# Varying a nanobody against ribosomal RNA methyltransferase D

The surface this nanobody covers is formed by the end of a helix, neighboring strands and several loops, and it mixes nonpolar side chains, charged groups and exposed backbone. It belongs to ribosomal RNA small subunit methyltransferase D from Gammaproteobacteria. All structures and binding effects here are computed, so experiments might show something different.

Target sequence: MSPRPPKPVPAASAGTGRPPLGQVRIIAGRWRGSKLPVLDLPGLRPSSDRLRETLFNWLQPVLPGARVLDLFAGSGALGFEAASRGAAQVDLVEQSAAAVTALRASALRLAGDPPEGISVHAADALAWLADPGRGPFDIAFVDPPFNAALWTPALAALAPRLAAGAFVHVESPNAQAAIVPVGWRLHREIRSREAHLGLYRVEPA

Starting nanobody: QLQLVESGGGLVQAGGSMRLSCAASRNIEFYWVGWHRQAPGKQRELVAKIWLTSTLIADSVKGRFTISRDNTKNTVYLQMNSLKVEDTAVYYCAAFDFDEERVYWGQGTQVTVSS

Structure prediction before any mutation:
């Protein structure tokens, strides 16, 4: 057993007695292969490379130039992937101070100082959406913690901030699939053992 | 079927401006719509795209070309400024419907930039 100096790793927790969590990688685009730290926070679940790759294969034609919202950003796996694939502006909303710190560090590392086209918002998702100046968004990701029961209020608050014709990704437990607002049409879906991923199109009234 | 008709092409001197129009037979507000061009002996390349609130301009024409839409006329425009001889090409409008997963193309309009 070789002793090693302390580990001042800014991308992952450097705490003693608790190993750093894994990483999630950006799959494609200008930041392909870059790693994002995954923090050990209550309610967060591991990101699925398979589901994320499938989602972004569906979205690839529209991502260049798009305005994107990652409403429950977590590690930023969805928002940073969108930016990597050419989104013009990505807003990452996250309530956890530790997660926000990590998101901002990732944004500086990947997008520069200041991070062009990336905005990290330390906020509750519903409170952030209440500002009528938000949006309109072309693409939104809605992936709240599965134990928080946030889909209905989040989707209701999100609806007026979306462009007509926008795509909305909604990820929810198989046992309690999210109910989406009237006028959203299911465009694509995929299921894993634990989760349903729905990609919806917001159709005009 | 959706039909796209390009117009506005022709001969222009280098440094000049021209606006192309892509008129659609029905509402294309929610379509991905792109302008492409193909110079003789070259591959067709995307020049500009509009979808919902987003636009993309290819690096080769950034700062010179812009794209816009008038949904009341079902028309998408390509404004071309500071034209160069290398902009000479046939310009095509394309629209993609995500529900049908089908690309619709116009017949093209010739743009010729003389020195």
């Amino acid at each position: 057993m070789s002793p090693r100096p302390p580990k001042p790793v800014p991308a992952a927790s450097a705490g003693t007695g608790r190993p750093p969590l894994g990483q999630v990688r950006i799959i494609a685009g200008r930041w392909r292969g870059s790693k994002l730290p995954v923090l050990d926070l209550p309610g967060l679940r591991p990101s699925s490379d398979r589901l994320r790759e499938t989602l972004f294969n569906w979205l690839q034609p529209v991502l260049p130039g798009a305005r994107v919202l990652d409403l429950f950003a977590g590690s930023g796996a969805l928002g940073f992937e969108a930016a990597s694939r050419g989104a013009a502006q990505v807003d990452l909303v996250e309530q956890s101070a530790a997660a926000v710190t990590a998101l901002r560090a990732s944004a500086l590392r990947l997008a520069g100082d200041p991070p062009e086209g990336i905005s990290v918002h330390a906020a509750d998702a519903l409170a952030w959406l209440a500002d009528p100046g938000r949006g309109p968004f072309d693409i939104a990701f809605v992936d709240p913690p599965f134990n928080a029961a946030l889909w209905t209020p989040a989707l209701a608050a999100l609806a007026p901030r979306l462009a007509a014709g926008a795509f909305v990704h909604v990820e929810s437990p198989n046992a309690q699939a999210a109910i989406v607002p009237v006028g959203w049409r299911l465009h694509r879906e995929i299921r894993s053992r634990e989760a349903h991923l729905g990609l919806y199109r917001v159709e005009p009234a | 079927q959706l039909q796209l008709v390009e117009s506005g092409g022709g001969l222009v001197q280098a440094g000049g401006s021209m606006r192309l129009s892509c008129a659609a037979s029905r509402n294309i507000e929610f379509y991905w719509v792109g302008w492409h061009r193909q110079a003789p002996g070259k591959q067709r390349e995307l020049v500009a795209k509009i979808w919902l609130t987003s636009t993309l301009i290819a690096d080769s024409v950034k700062g010179r070309f812009t794209i816009s839409r008038d949904n009341t006329k079902n028309t998408v425009y390509l404004q071309m400024n500071s034209l160069k001889v290398e902009d000479t090409a046939v310009y095509y409008c394309a629209a993609f419907d995500f529900d049908e997963e089908r690309v619709y193309w116009g017949q093209g309009t010739q743009v010729t930039v003389s020195s």

Residues are numbered sequentially along each chain, without an antibody numbering scheme. Every mutation is in the nanobody, whose binding loops are CDR1, CDR2 and CDR3.

## Step 1: Positions 96 and 103

What happens with tyrosine in place of Phe96 and tryptophan in place of Val103, two CDR3 residues with no steady target contact?

Result: Predicted affinity is about the same, and the starting design stays. Tyr96 only grazes target Pro61 and Trp103 finds no lasting partner, while CDR2 loses contact with target Ala163 and Gly65.

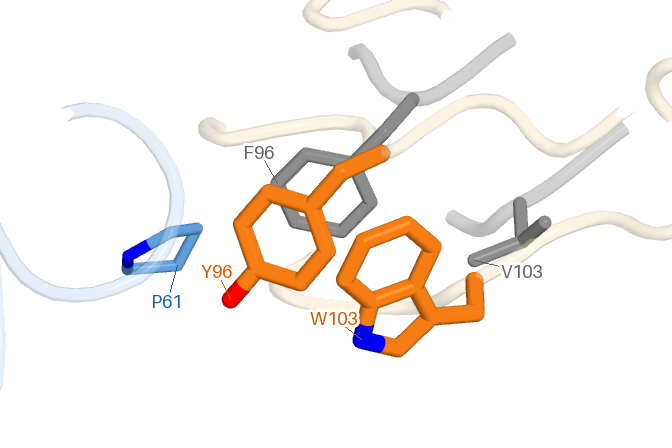
Tyrosine in place of Phe96 and tryptophan in place of Val103 near target Pro61, with old side chains gray, new ones orange and target residues blue. These views use one predicted model apiece and draw its polar contacts as dashes; a bond that most other predictions lack is treated as absent in the text.

## Step 2: Positions 30 and 54

In CDR1, Phe30 rests against target Ala164, Gly165 and Pro204, and its backbone hydrogen-bonds to target Arg201. In CDR2, Ser54 touches target Gly65. How does the design fare with glutamate in place of Phe30 and isoleucine in place of Ser54?

Result: It ranks far lower and is dropped, with no reliable placement on the target. A charge on a nonpolar patch or crowding at position 54 could be responsible.

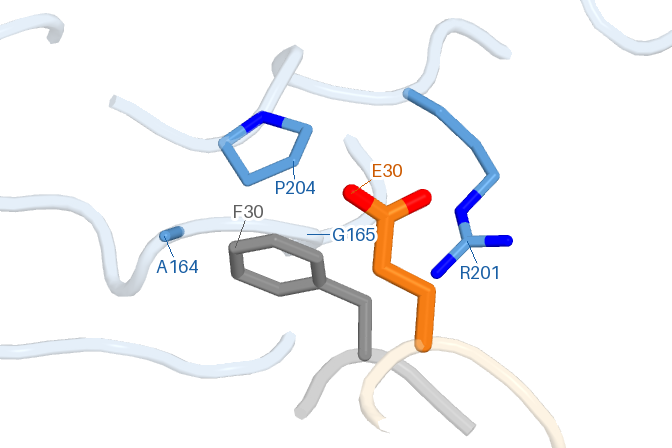
Glutamate in place of Phe30, with target Ala164, Gly165, Arg201 and Pro204.

## Step 3: Positions 54 and 56

What about tyrosine in place of Ser54, which lies against target Gly65, and phenylalanine in place of Leu56, which brushes target Pro64?

Result: The pair comes out far behind in the prediction and is discarded. Its binding position is uncertain, perhaps because two aromatic rings are too bulky beside this target loop.

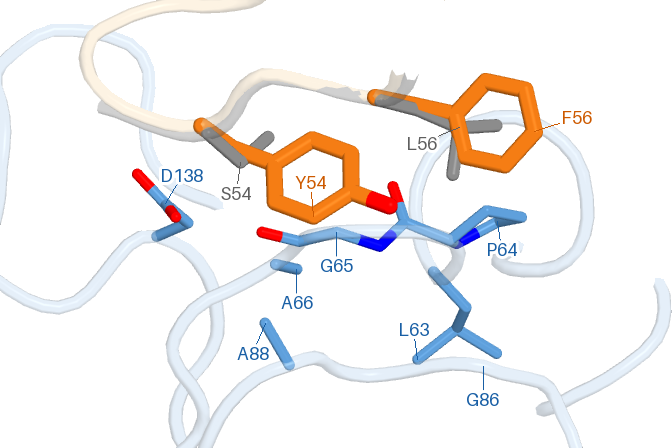
Tyrosine in place of Ser54 and phenylalanine in place of Leu56, laid onto the earlier pose near target Pro64, Gly65 and Asp138.

## Step 4: Position 96

Phe96 has no steady hold on the target. What does tyrosine in place of Phe96 do alone?

Result: The ranking hardly moves, so the start is retained. Tyr96 settles against target Pro61 and binder Asp99 hydrogen-bonds to target His187, without evident benefit.

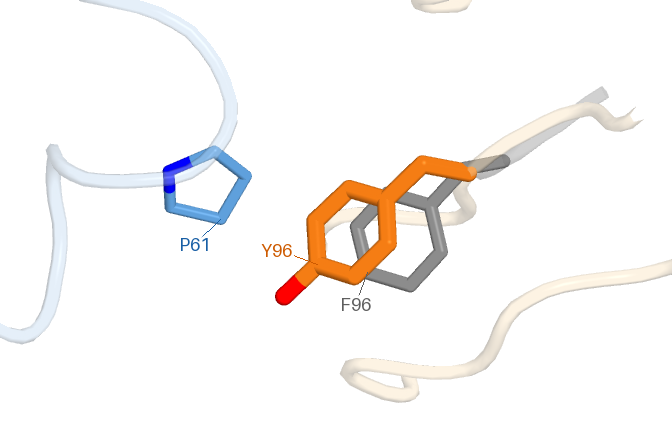
Tyrosine in place of Phe96, with target Pro61.

## Step 5: Position 30

What follows from tyrosine in place of Phe30, the ring lying on target Ala164, Gly165 and Pro204?

Result: The modelled interaction is essentially unchanged, and the mutation is not kept. Tyrosine preserves that packing and the backbone bond to target Arg201, suggesting that its hydroxyl is simply tolerated.

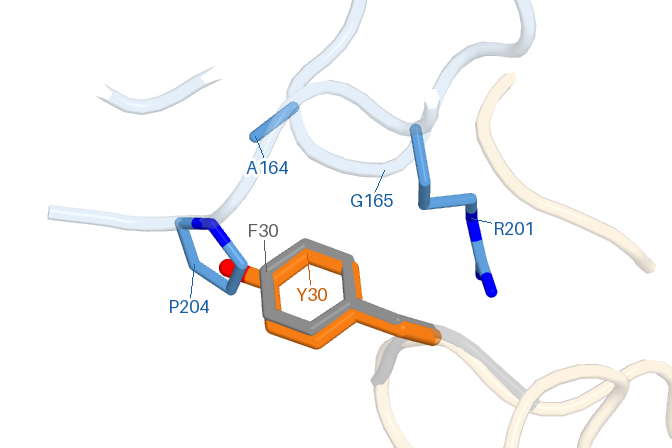
Tyrosine in place of Phe30, with target Ala164, Gly165, Arg201 and Pro204.

## Step 6: Positions 30, 31 and 96

What if aspartate in place of Tyr31 joins tyrosine in place of both Phe30 and Phe96? Of the three old residues, only Phe30 has steady contacts, on the patch around target Pro204.

Result: Predicted affinity rises sharply, making this the best design so far. Tyr30 keeps the old contacts, Tyr96 meets target Pro61, and binder Phe98 trades target Pro61 for Arg201. Each tyrosine is neutral alone, which points to Asp31 or to the combination. Asp31 has no steady partner, so the contacts leave the size of the gain unexplained.

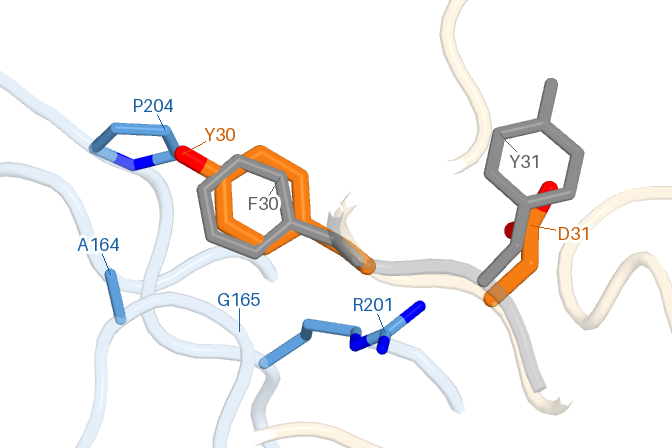
Tyrosine in place of Phe30 and aspartate in place of Tyr31, with target Ala164, Gly165, Arg201 and Pro204.

## Step 7: Positions 30, 53 and 56

Tyr30 covers target Ala164, Gly165 and Pro204; Thr53 touches target Pro136 and hydrogen-bonds to target Asp138; Leu56 grazes target Pro64. What comes of tryptophan in place of Tyr30, serine in place of Thr53 and isoleucine in place of Leu56?

Result: The modelled interaction gets much weaker, and the step 6 design stands. Ile56 rests on target Pro64, but Trp30 loses target Ala164, and Ser53 loses target Pro136 and the backbone bond to Asp138. No single mutation can be blamed.

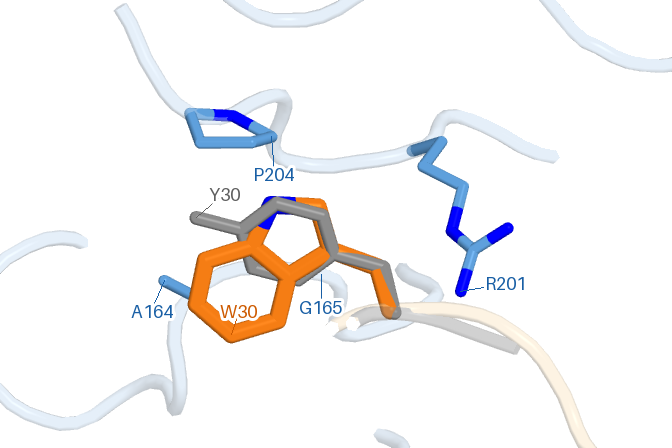
Tryptophan in place of Tyr30, with target Ala164, Gly165, Arg201 and Pro204.

## Step 8: Positions 51, 54 and 98

Binder Trp51 and Phe98 both press on target Val62 and Phe167, among other residues, while Ser54 bonds to the backbone of target Gly65. What is the effect of asparagine in place of both Trp51 and Phe98, plus valine in place of Ser54?

Result: Predicted affinity falls steeply, and the variant is set aside. No dependable pose emerges. Small polar side chains probably cover this hydrophobic patch poorly, though the valine may also contribute.

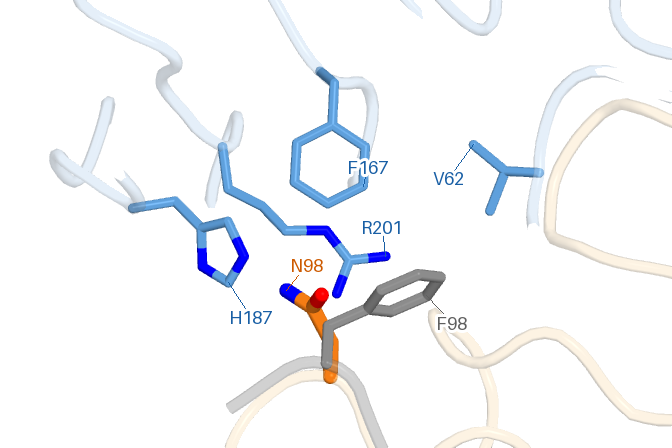
Asparagine in place of Phe98, laid onto the earlier pose with target Val62, Phe167, His187 and Arg201.

## Step 9: Positions 30 and 99

What happens with glutamate in place of Tyr30, which sits on the patch around target Pro204, and alanine in place of Asp99, which forms a salt bridge with target Arg185?

Result: This variant ranks far lower and is not kept. It cannot be placed with confidence, like the earlier one with Glu30. Losing the ring, the salt bridge or both may be the cause.

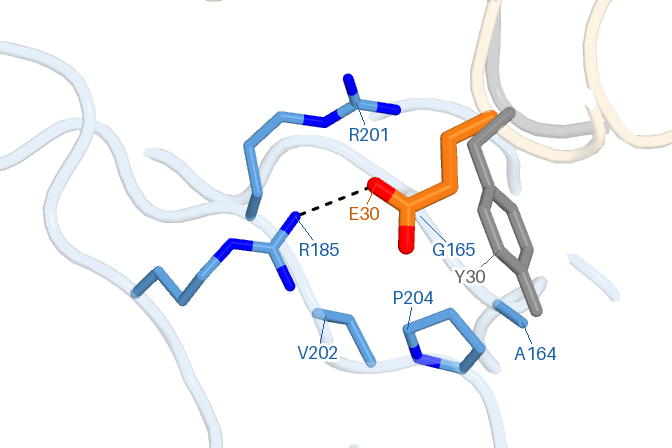
Glutamate in place of Tyr30, with target Ala164, Gly165, Arg185, Arg201 and Pro204.

## Step 10: Position 32

Trp32 in CDR1 hydrogen-bonds to the backbone of target Pro61 and leans on target Val62. How does alanine in place of Trp32 compare?

Result: It comes out ahead in the prediction and is carried forward. Ala32 scarcely reaches Val62, but binder Lys49 now bonds to the Pro61 backbone. Removing the bulky ring may let its neighbors fit better.

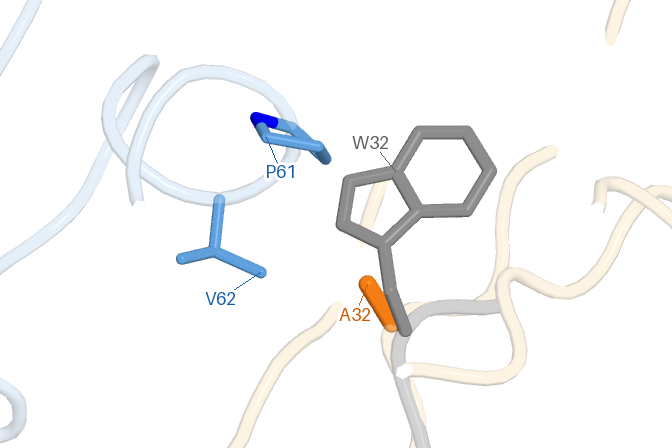
Alanine in place of Trp32, with target Pro61 and Val62.

## Step 11: Positions 98 and 103

Phe98 contacts target Val62, Phe167 and Arg201, whereas Val103 has no steady partner. What about isoleucine in place of Phe98 and tryptophan in place of Val103?

Result: The modelled interaction gets stronger, and both mutations enter the best design so far. Ile98 keeps the same partners and Trp103 reaches target Pro61, unlike in step 1, possibly using room left by Trp32. Binder Lys49 shifts its bond from target Pro61 to Val62, and binder Glu101 gains one to target His187. Neither mutation's share is isolated.

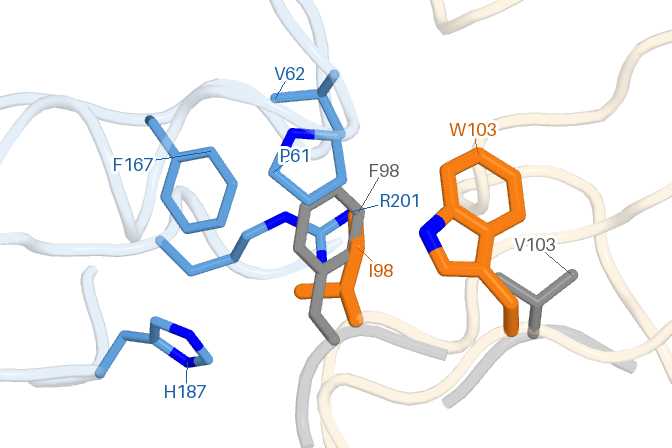
Isoleucine in place of Phe98 and tryptophan in place of Val103, with target Pro61, Val62, Phe167 and Arg201.

## Step 12: Position 52

Leu52 nestles among target Asp138, Ala163, Gly165 and Ala166. What does asparagine in place of Leu52 do?

Result: Predicted affinity falls, so leucine stays. Asn52 touches Ala163 and hydrogen-bonds to Asp138, but the remaining packing goes, as do binder Thr53's bonds to Asp138. The new polar contact apparently cannot replace a snug nonpolar fit.

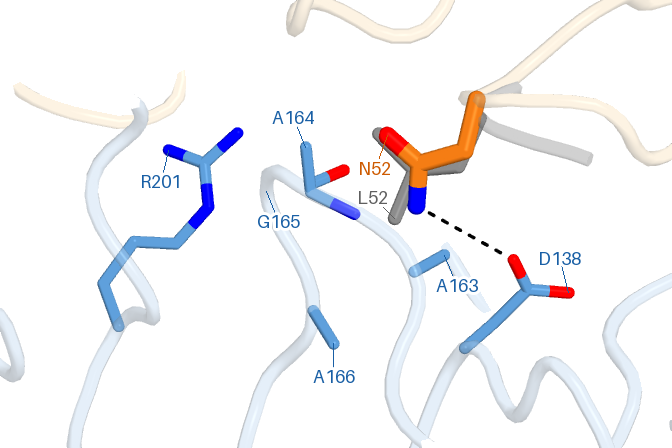
Asparagine in place of Leu52, with target Asp138, Ala163, Gly165 and Ala166.

## Step 13: Positions 51, 52 and 98

Trp51 spans target Val62, Ala66, Asp138, Ile139 and Phe167, Leu52 lies along the target's Ala163 loop, and Ile98 meets target Val62, Phe167 and Arg201. What follows from phenylalanine in place of both Trp51 and Ile98, with glycine in place of Leu52?

Result: The design ranks lower and is dropped. Phe51 misses target Ala66 and Ile139, Gly52 hardly touches anything, and binder Thr53 loses its contacts. Thinner CDR2 packing likely outweighs new CDR3 backbone bonds to target Arg188.

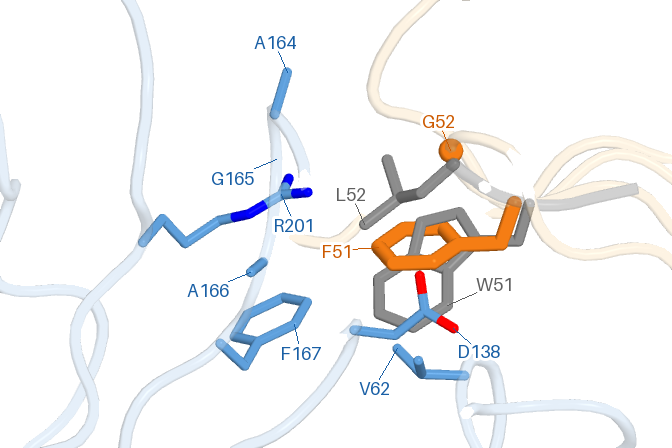
Phenylalanine in place of Trp51 and glycine in place of Leu52, with target Val62, Asp138, Ala164 and Phe167.

## Step 14: Position 53

Thr53 touches target Pro136 and bonds to target Asp138 through both side chain and backbone. How does alanine in place of Thr53 fare?

Result: It comes out about level in the prediction, and threonine is retained. Only the backbone bond survives, which suggests the hydroxyl and the Pro136 contact add little.

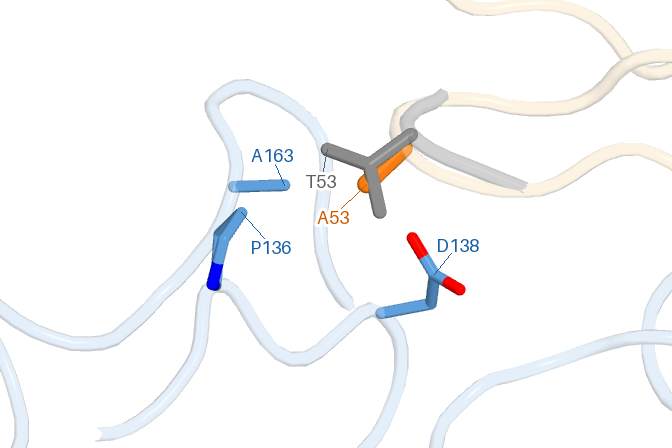
Alanine in place of Thr53, with target Pro136, Asp138 and Ala163.

## Step 15: Position 54

Ser54 now hydrogen-bonds to target Asp138. What happens with histidine in place of Ser54?

Result: The modelled interaction gets weaker, so serine stays. His54 still bonds to Asp138 and also touches target Arg67, so lost contacts do not explain the drop. The ring may be too large here.

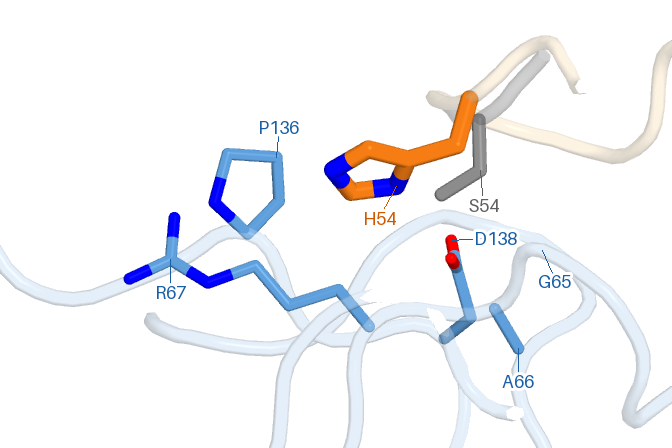
Histidine in place of Ser54, with target Gly65, Arg67 and Asp138.

## Step 16: Position 54

What about valine in place of Ser54, the same partner of target Asp138?

Result: Valine comes out behind in the prediction and is not adopted. It lies against target Gly65 and Ala66 without the Asp138 bond, and binder Trp51 loses Ala66. Crowding would fit every larger residue tried at this position.

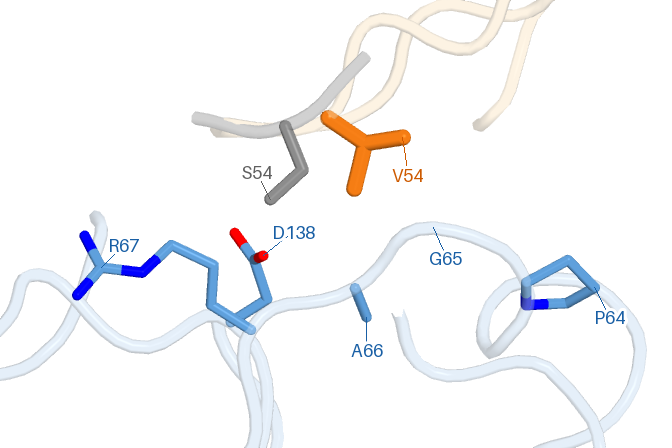
Valine in place of Ser54, with target Gly65, Ala66 and Asp138.

## Step 17: Positions 32 and 53

Ala32 skims target Pro61 and Val62, and Thr53 engages target Pro136 and Asp138. What comes of valine in place of Ala32 and asparagine in place of Thr53?

Result: Predicted affinity holds roughly steady, and neither mutation is kept. Val32 rests on target Val62, while Asn53 gives up the bonds to Asp138. The effects may be small or may cancel.

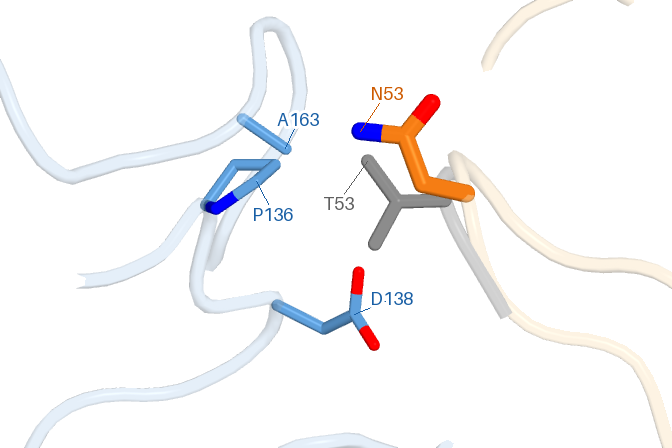
Asparagine in place of Thr53, with target Pro136, Asp138 and Ala163.

## Step 18: Positions 49, 51 and 56

Lys49 bonds to the backbone of target Val62 and Pro64, Trp51 fills the patch around target Phe167, and Leu56 lies on target Pro64 and Gly65. What is the effect of arginine in place of Lys49, tyrosine in place of Trp51 and isoleucine in place of Leu56?

Result: The variant ranks far lower and is discarded. Arg49 bonds to the backbone of target Pro61 instead, Tyr51 keeps only target Val62, and Ile56 retains leucine's partners. Lost tryptophan packing is a plausible cause, though it is not tested alone.

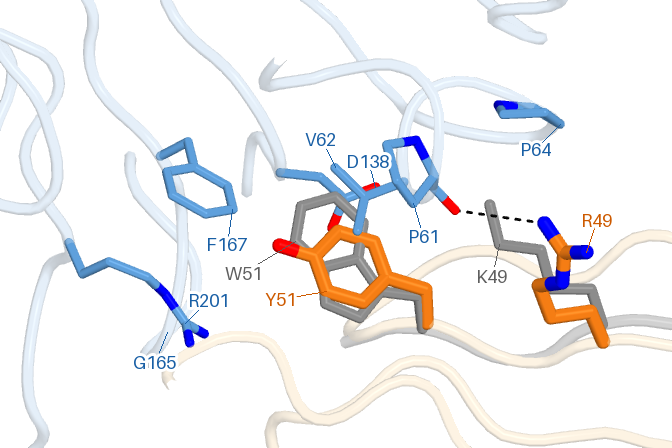
Tyrosine in place of Trp51 and arginine in place of Lys49, with target Pro61, Val62, Pro64, Asp138 and Phe167.

## What does this target want from a binder?

The best design overall comes from step 11 and ranks far higher than the start, with a confidently predicted interface. It carries Tyr30, Asp31, Ala32, Tyr96, Ile98 and Trp103.

Final nanobody: QLQLVESGGGLVQAGGSMRLSCAASRNIEYDAVGWHRQAPGKQRELVAKIWLTSTLIADSVKGRFTISRDNTKNTVYLQMNSLKVEDTAVYYCAAYDIDEERWYWGQGTQVTVSS

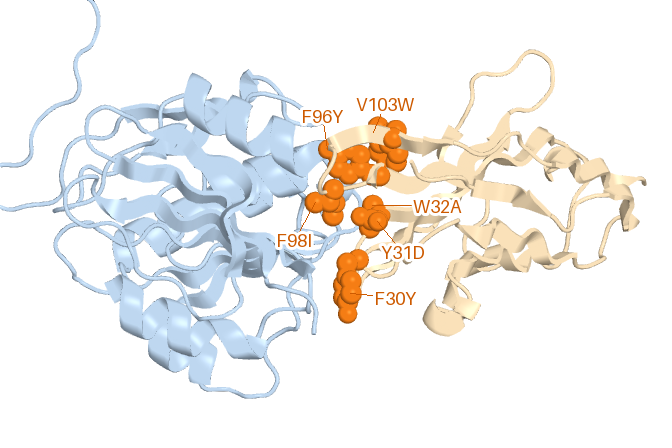
The whole final complex, with the target pale blue, the binder pale orange and side chains that differ from the start as orange spheres.

The predictions favor a nonpolar core: binder Trp51 and Ile98 over target Val62 and Phe167, binder Leu52 against the target's Ala163 loop, and phenylalanine or tyrosine at position 30 beside target Pro204. Binder Tyr96 and Trp103 cover target Pro61, and a small residue is preferred at position 32.

Around this core, the favored design has Lys49 bonding to target backbone, a small Ser54 beside target Asp138, and acidic Asp99 and Glu101 facing target Arg185 and Arg188. Binder Asp31 accompanies the largest gain without a steady contact, and position 53 tolerates alanine.

The predictions argue against larger residues at position 54 and asparagine at 52. On the less direct evidence of combined mutations, they also disfavor glutamate at 30, glycine at 52 and smaller replacements for Trp51.